# An antibody against the helical face of olivetolic acid cyclase

The surface this antibody covers on olivetolic acid cyclase, an enzyme from Cannabis sativa, is almost entirely helical. It mixes small and greasy side chains with a few charged ones, and both chains of the antibody's variable fragment reach it.

Target: MAVKHLIILKFKDEITEAQKEEFFKTYVNLVNIIPAMKDVYWGKDVTQKNKEEGYTHIVEVTFESVETIQDYIIHPAHVGFGDVYRSFWEKLLIFDYTPRK

Starting antibody: VH: QVQLQQSGPDVVRPGVSVKISCKGSGYDFTDSLFHWVKQSHAKSLEWIGVINFDREHSKYNQKFKGKAAITVDKSSSTAYLELARLTSEDSAIYYCASSHLETGLEYWGQGTSVTVSS VL: DIVLTQSPATLSVTPGDSVSLSCRASQTIKFYLHWYQQKSHESPRLLIKYISQLDSGIPSRFSGSGSGTDFTLSINSVETEDFGMYFCQQGLVWPITFGAGTKLELK

Here is the predicted structure of the unmutated complex.
Amino acid sequence: MAVKHLIILKFKDEITEAQKEEFFKTYVNLVNIIPAMKDVYWGKDVTQKNKEEGYTHIVEVTFESVETIQDYIIHPAHVGFGDVYRSFWEKLLIFDYTPRK
Amino acid sequence: QVQLQQSGPDVVRPGVSVKISCKGSGYDFTDSLFHWVKQSHAKSLEWIGVINFDREHSKYNQKFKGKAAITVDKSSSTAYLELARLTSEDSAIYYCASSHLETGLEYWGQGTSVTVSS
Amino acid sequence: DIVLTQSPATLSVTPGDSVSLSCRASQTIKFYLHWYQQKSHESPRLLIKYISQLDSGIPSRFSGSGSGTDFTLSINSVETEDFGMYFCQQGLVWPITFGAGTKLELK
Repeated sequence: MAVKHLIILKFKDEITEAQKEEFFKTYVNLVNIIPAMKDVYWGKDVTQKNKEEGYTHIVEVTFESVETIQDYIIHPAHVGFGDVYRSFWEKLLIFDYTPRK
Repeated sequence: QVQLQQSGPDVVRPGVSVKISCKGSGYDFTDSLFHWVKQSHAKSLEWIGVINFDREHSKYNQKFKGKAAITVDKSSSTAYLELARLTSEDSAIYYCASSHLETGLEYWGQGTSVTVSS
Repeated sequence: DIVLTQSPATLSVTPGDSVSLSCRASQTIKFYLHWYQQKSHESPRLLIKYISQLDSGIPSRFSGSGSGTDFTLSINSVETEDFGMYFCQQGLVWPITFGAGTKLELK
């Protein structure tokens, strides 16, 4: 069953717009390196209904199953992305779900 | 302090199996990756495989599939490497190395020497 | 598999010399290049991660540079404790792979 991997984040105040673009370009390129990743999208919060919570950006990744998320989690390119870029975010919220209608 | 303590050296005959242990201590191993690396006299370091300690999800270097089996015991914070059907080419020092999901191979065990003697 | 080629195989130096060790990858590994030191009868020790980031506790005389396929580990003013093997490692794709090493030894 397909799984959506959501990463909702707040960048640290000192992170510039250029650095945010670098962050997302690098993350999206993981789809070319990590076979488990499908259909990567990201964007800014456009309505800001929960502005006081501080989160500003979201990433959405599709996986074919929960098992393939494990392949992604341990993949060295994913581990290395986290290690290099952990200093960019203040906080993350991660949510994995199977879409239903 | 983080420590990885490996089991002592083994001298074995061809055709048998050995099981090497690597006990971790000094921090929470949730989301830790345990890697195994072989070092022979004539060769550099060879990566054998990895296991996610908490999820017990593993990946192997294709070269070692059928030779190596990596397992964990969560209650003792211990990872294991089992090597099957040993030949003289398996004589080497075997290292465990640990990382968090967001770090490189930062912690290494002391190594376990395996000698296959006919 | 990504092959890492280290050169030279051996460097013979006197303490105080400055040296550079080369690591070349068979294809781009982007920033996923790490360096390890292994002294005689010891385990490998992480020195530098992601091309140029010194690991905690590593002396500032060590530095890393490069990009893509060509990488350099530099030691400014070698000390006697620095003699040993130096390995590069790529962490971009499975299997992770190491170079054959450069031996740094007393002249």

Numbering runs sequentially along each chain instead of following an antibody scheme. Every structure and binding outcome here is a computer prediction, not a measurement. Each candidate is made from the running best and compared with it.

## The edge at I33 and the charges at D83 and R86

The first candidate is light-chain K30L, replacing a lysine that rests against target I33. With this swap, the antibody is predicted to bind better. The leucine only grazes target N29 and I33, so added contact does not explain the gain, though an uncharged residue may sit more comfortably by this greasy spot. K30L joins the running best.

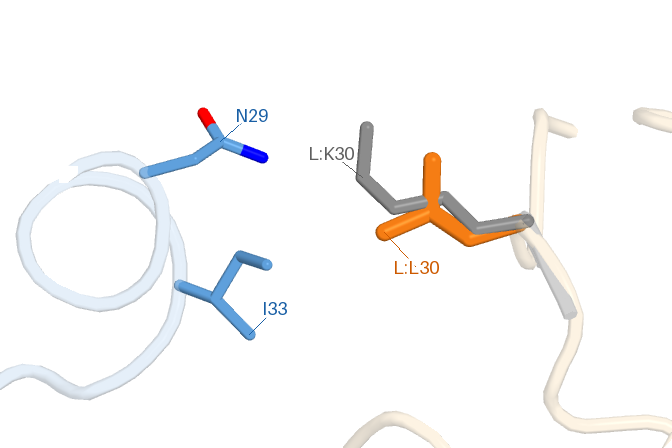
Light-chain K30L near target N29 and I33, with the old side chain in gray, the new one in orange and target residues in blue. Only one of the repeated predictions is pictured each time, with dashes for its possible hydrogen bonds; the discussion ignores those that don't recur across predictions.

Heavy-chain E102D shortens a glutamate that lies against target D83, one negative charge beside another. The predicted verdict is unfavorable. The aspartate still touches D83 and forms a salt bridge with target R86, while heavy-chain K59 gains one with target D71. These look like improvements, so the contacts leave the loss unexplained. E102 stays.

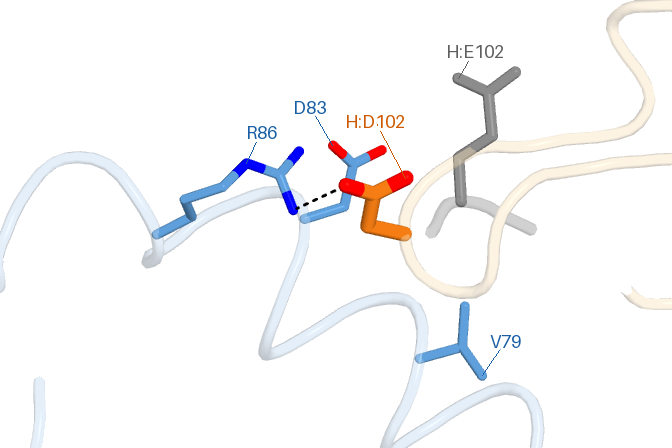
Heavy-chain E102D with target V79, D83 and R86.

## The patch around A77 and G80

Light-chain Y32D replaces a tyrosine that covers target A77 and G80 and hydrogen-bonds to the A77 backbone. This variant is predicted to be a far weaker binder, and the model cannot place it on the target with confidence. Alanine and glycine leave a shallow, uncharged surface that likely suits a flat ring and offers a carboxylate little in return for shedding its water. The swap is dropped.

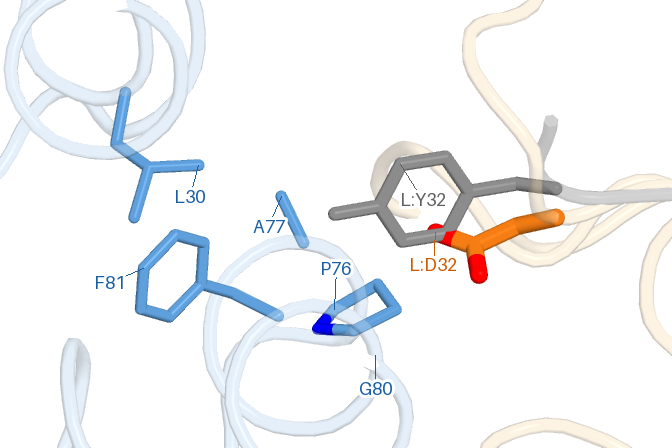
Light-chain Y32D with target L30, P76, A77, G80 and F81.

The next candidate pairs light-chain Y32F, which removes that tyrosine's hydroxyl, with light-chain G91V, at a glycine that brushes target P76 and A77. The computed verdict is improved binding. Phenylalanine still covers A77 and G80 without the hydrogen bond, and valine makes the same faint contacts as glycine. The ring seems to matter more than the hydroxyl, but neither swap can take the credit alone. Both are carried forward.

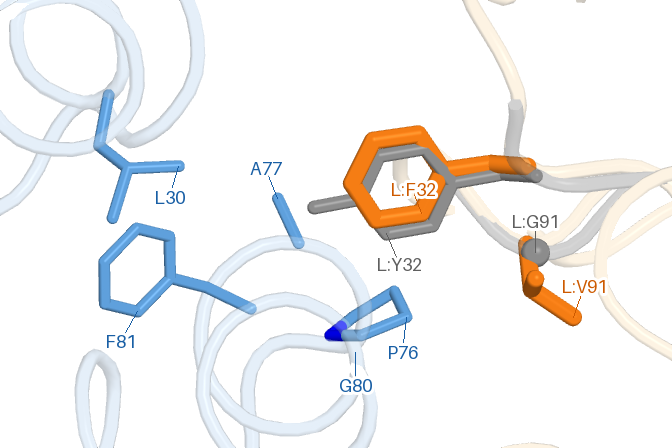
Light-chain Y32F and G91V with target L30, P76, A77, G80 and F81.

Light-chain Y50N and L92N come together. Y50 lies across target G80, D83 and V84 and hydrogen-bonds to D83, while L92 leans on target I33. The pair renders the antibody far less potent at binding in the prediction. N50 keeps the hydrogen bond but loses the packing. N92 leaves I33 and skims target H75, P76 and A77, while light-chain V91 settles against P76. Lost nonpolar contact is a likely cause, though the blame cannot be divided. Neither swap is kept.

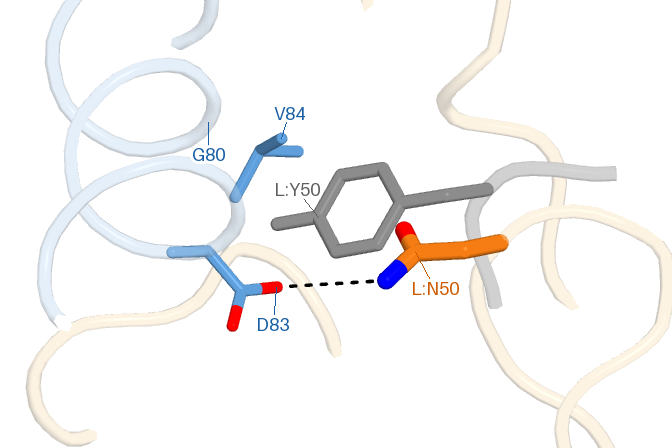
Light-chain Y50N with target G80, D83 and V84.

## Around I74, and across to I33

Heavy-chain H57F and S58L change neighbors in CDR-H2. H57 touches target Q70, D71 and I74 and hydrogen-bonds to D71, whereas S58 only brushes I74. In the running best, these swaps seem strongly unfavorable to predicted binding. F57 still meets Q70 and I74 but loses D71, and L58 finds no lasting contact. Heavy-chain L33 and N52 also lose I74, and heavy-chain L101 loses target R86. Phenylalanine cannot replace histidine's hydrogen bond, which may matter, but the leucine could also be disturbing the loop. Both are discarded.

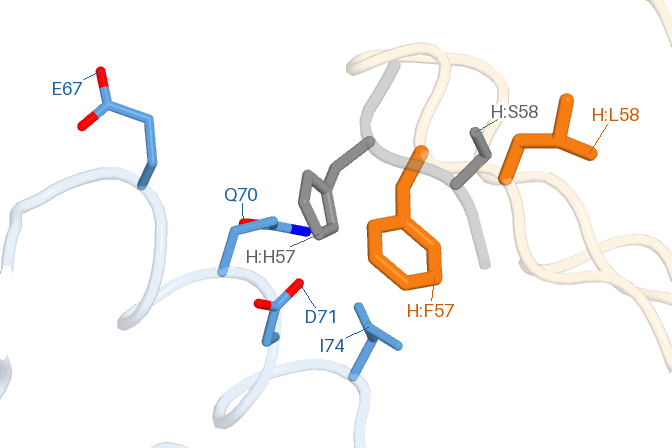
Heavy-chain H57F and S58L with target E67, Q70, D71 and I74.

Light-chain L92M revisits the leucine beside target I33. With methionine there, the antibody is expected to bind about equally well. It reaches I33 too, apparently doing the same nonpolar job. L92 remains.

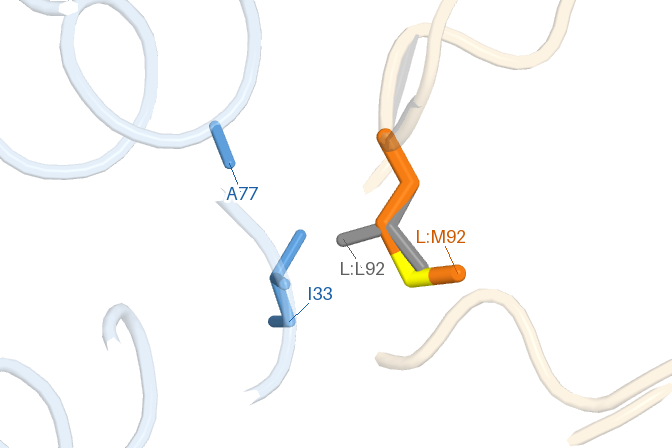
Light-chain L92M with target I33 and A77.

Heavy-chain N52K lengthens a residue that sits against target I74. The predicted verdict is neutral. Lysine touches target I73 as well as I74, but finds no salt bridge, and the extra reach seems to buy little. N52 stays.

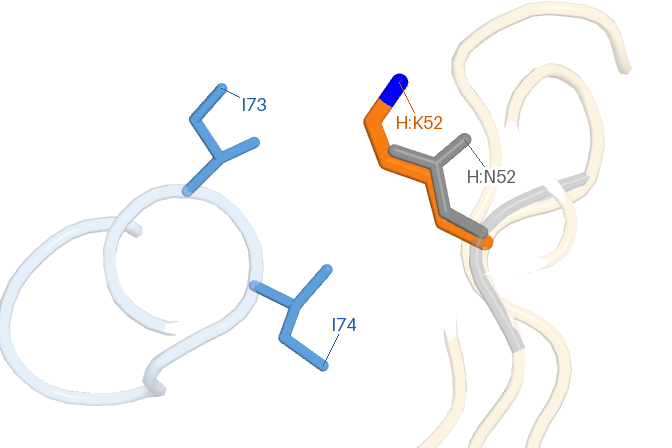
Heavy-chain N52K with target I73 and I74.

## The CDR3 loops, from P76 to R86

This candidate combines heavy-chain E102L, at the glutamate beside target D83, with light-chain W94L, at a tryptophan spanning target I74, H75 and P76. The variant is predicted to be the weaker binder. L102 removes the like-charge pairing and makes a backbone hydrogen bond with target R86. L94 keeps H75 and P76 but loses I74.

Light-chain I96 gains P76, while heavy-chain N52, L101 and T103 lose their hold on I74, R86 and P76, respectively. Giving up the broad ring may be costly, but neither swap is isolated. The running best is unchanged.

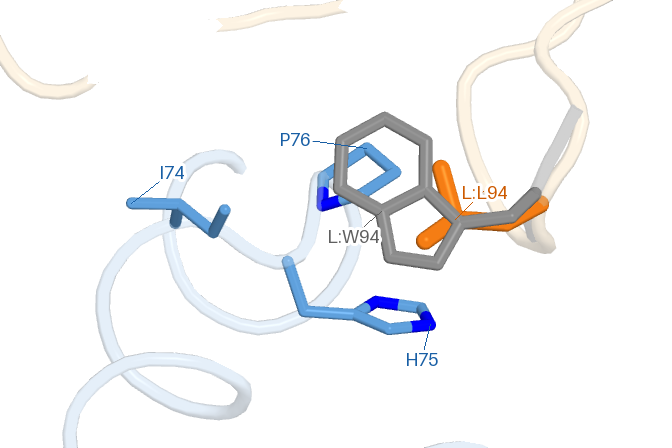
Light-chain W94L with target I74, H75 and P76.

Heavy-chain L101R, at a leucine resting on target R86, arrives with light-chain W94Y, at the same tryptophan over I74, H75 and P76. The computed verdict is essentially unchanged binding. R101 lies against R86 and makes a backbone hydrogen bond with it, but brings two positive charges together. Y94 retains H75 and P76 and hydrogen-bonds to the I74 backbone, and light-chain I96 again gains P76. Tyrosine may be an adequate stand-in, or the two effects may cancel. Neither is adopted.

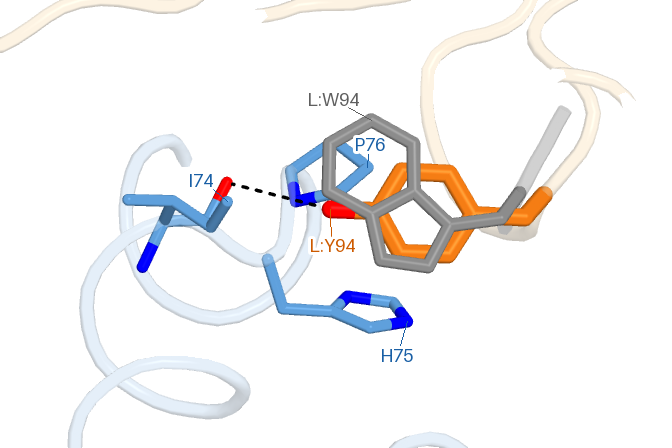
Light-chain W94Y with target I74, H75 and P76.

## The two ends of the site, I33 and R86

Light-chain L92I changes the branching of the leucine against target I33. It renders the antibody neither more nor less potent in predicted binding. Isoleucine keeps the contact, as methionine did, suggesting that greasiness matters more here than exact shape. L92 is retained.

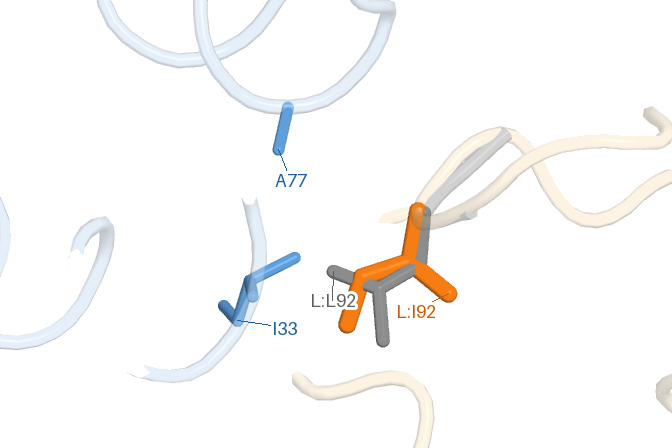
Light-chain L92I with target I33 and A77.

Heavy-chain L101K replaces the leucine on target R86, this time as a lone swap. It seems inconsequential for predicted binding. The side-chain packing gives way to a backbone hydrogen bond with R86, an interaction that needs no particular side chain and may explain the tolerance. L101 stays.

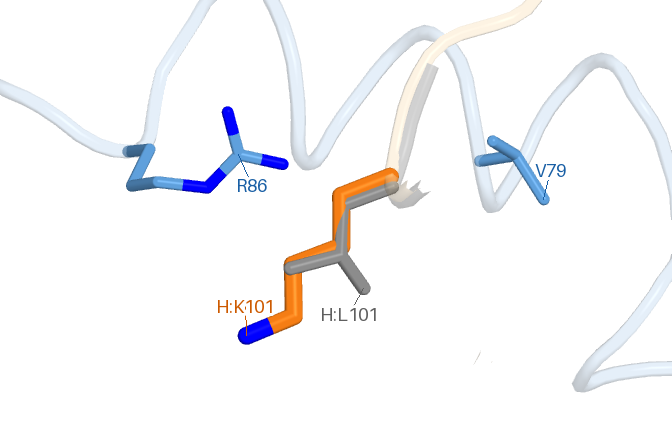
Heavy-chain L101K with target V79 and R86.

## The helix face around D83

Light-chain Y50S shrinks the tyrosine that covers target G80, D83 and V84 and hydrogen-bonds to D83. With this swap, the antibody is predicted to bind worse. Serine hardly reaches D83 and V84. Nearby, heavy-chain E102 gains a salt bridge with target R86 and heavy-chain T103 hydrogen-bonds to D83, while heavy-chain L101 loses R86. The new polar contacts apparently cannot replace the ring's coverage, which fits the earlier asparagine candidate. Y50 is kept.

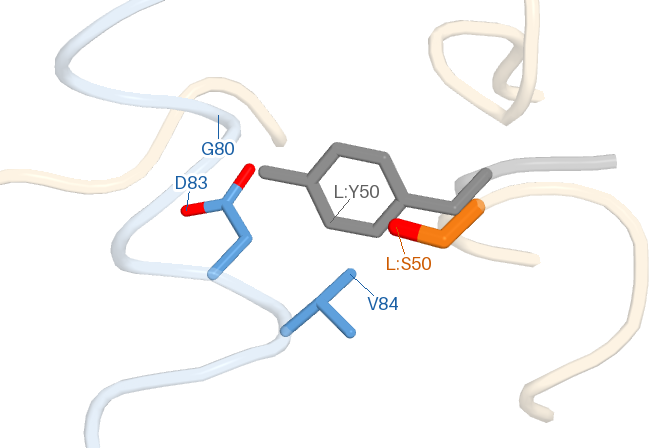
Light-chain Y50S with target G80, D83 and V84.

Heavy-chain S99H enlarges a CDR-H3 serine that has no consistent contact with the target. The predicted verdict is favorable. Histidine reaches target V79 and hydrogen-bonds to D83, its ring offering both a packing surface and a donor for the carboxylate.

The surroundings adjust too. Heavy-chain L101 moves from target R86 to V79, and heavy-chain E102 trades its closeness to D83 for a backbone hydrogen bond with R86, though heavy-chain N52 loosens from target I74. The direct contacts and the eased repulsion probably both help. S99H enters the running best.

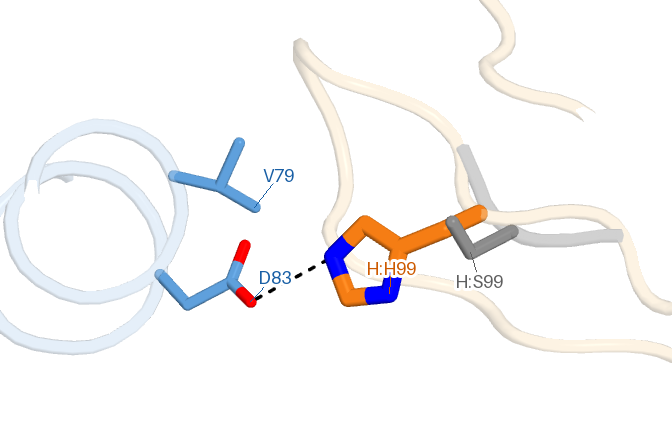
Heavy-chain S99H with target V79 and D83.

Heavy-chain H99A trims the histidine that now engages target V79 and D83. The variant is predicted to be the weaker binder. Alanine holds neither residue, heavy-chain L101 leaves V79, and heavy-chain E102 gives up target R86 and returns beside D83. Heavy-chain T103 gains target P76, apparently not enough to compensate. Like serine, alanine seems too short to bridge the gap, so H99 stays.

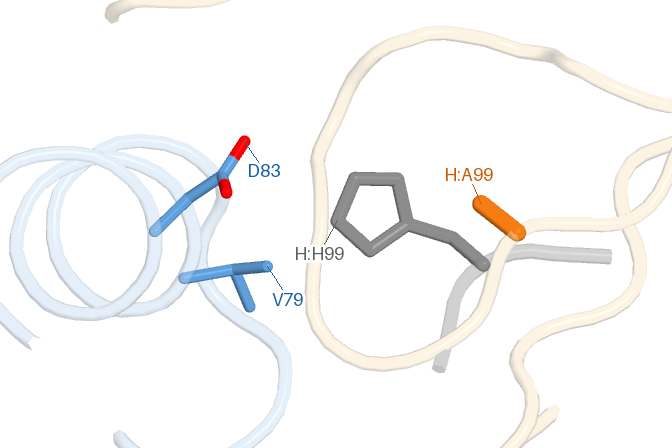
Heavy-chain H99A with target V79 and D83.

## The rim at Q70 and I74

Heavy-chain R55N replaces an arginine lying against target Q70. The computed verdict is unchanged binding. Asparagine hydrogen-bonds to Q70 instead, seemingly an even trade, and R55 remains.

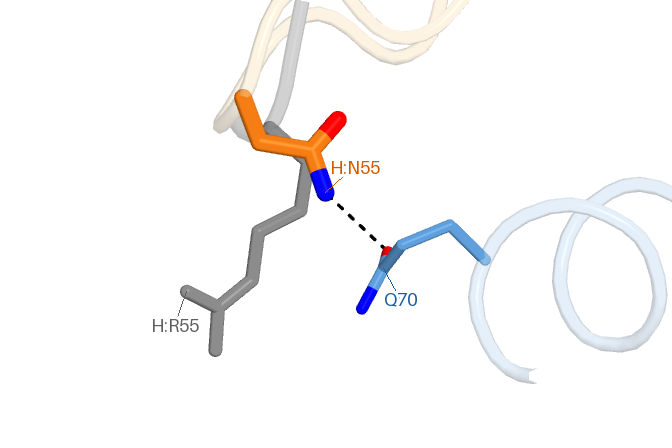
Heavy-chain R55N with target Q70.

Heavy-chain S58T adds a methyl group to the serine that brushes target I74. It renders predicted binding neither stronger nor weaker. Threonine is just as distant, probably leaving the methyl nothing to grip. S58 is kept.

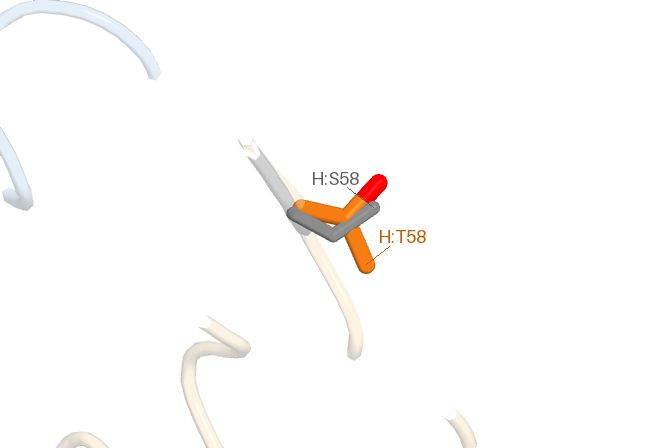
Heavy-chain S58T, with no target residue close enough to be drawn.

Heavy-chain N52T and R55V are tried together. N52 now only skims target Q70, I73 and I74, while R55 rests on Q70. The pair seems inconsequential for predicted binding. T52 grazes I74 and V55 keeps the Q70 contact, consistent with a permissive rim that does not need arginine's charge. Neither swap is carried forward.

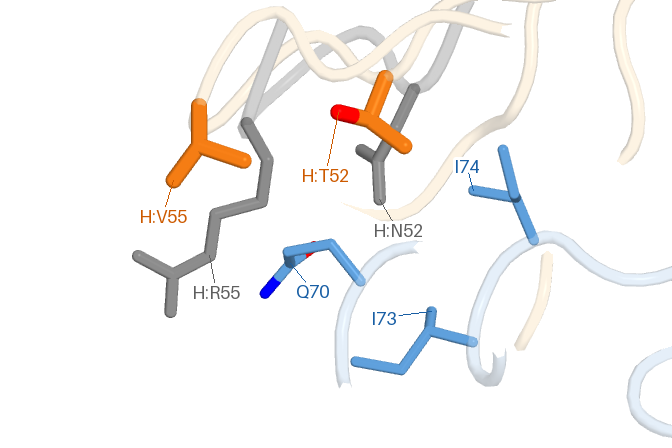
Heavy-chain N52T and R55V with target Q70, I73 and I74.

## The whole interface

The overall best carries light-chain K30L, Y32F and G91V, plus heavy-chain S99H. It is predicted to bind far better than the starting antibody, with a confidently modelled interface.

Final antibody: VH: QVQLQQSGPDVVRPGVSVKISCKGSGYDFTDSLFHWVKQSHAKSLEWIGVINFDREHSKYNQKFKGKAAITVDKSSSTAYLELARLTSEDSAIYYCASHHLETGLEYWGQGTSVTVSS VL: DIVLTQSPATLSVTPGDSVSLSCRASQTILFFLHWYQQKSHESPRLLIKYISQLDSGIPSRFSGSGSGTDFTLSINSVETEDFGMYFCQQVLVWPITFGAGTKLELK

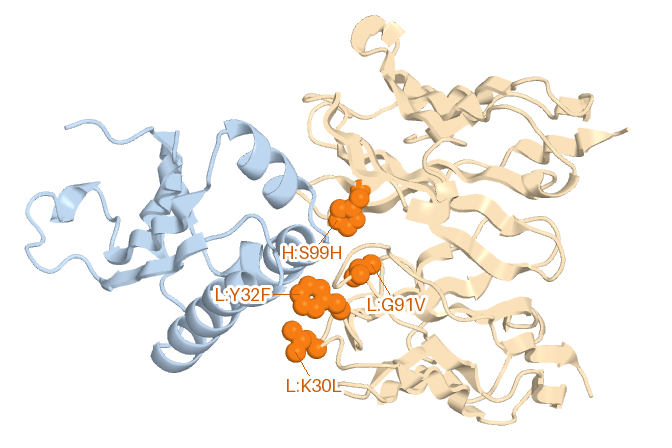
The final complex, with the target in pale blue, the antibody in pale orange and the side chains that differ from the start as orange spheres.

## What this target wants

The predictions favor rings along the helical face: light-chain F32 over target A77 and G80, light-chain Y50 across G80, D83 and V84, and heavy-chain H99 reaching V79 and D83. Paired swaps suggest, less firmly, keeping heavy-chain H57 to hydrogen-bond with target D71 and an aromatic at light-chain 94 over H75 and P76. Heavy-chain L33 on target I74 and light-chain F31 on T26 and V84 add nonpolar contacts, though neither is varied.

Near target I33, the predictions prefer leucine to lysine at light-chain 30 and accept leucine, isoleucine or methionine at light-chain 92. CDR-H3 meets target R86 through backbone hydrogen bonds, and heavy-chain 52, 55 and 101 tolerate quite different side chains.

They argue against aspartate at light-chain 32 or heavy-chain 102, and against small residues at light-chain 50 or heavy-chain 99. On this surface, they favor polar contacts that come with good packing, and an added salt bridge alone is no promise of a gain.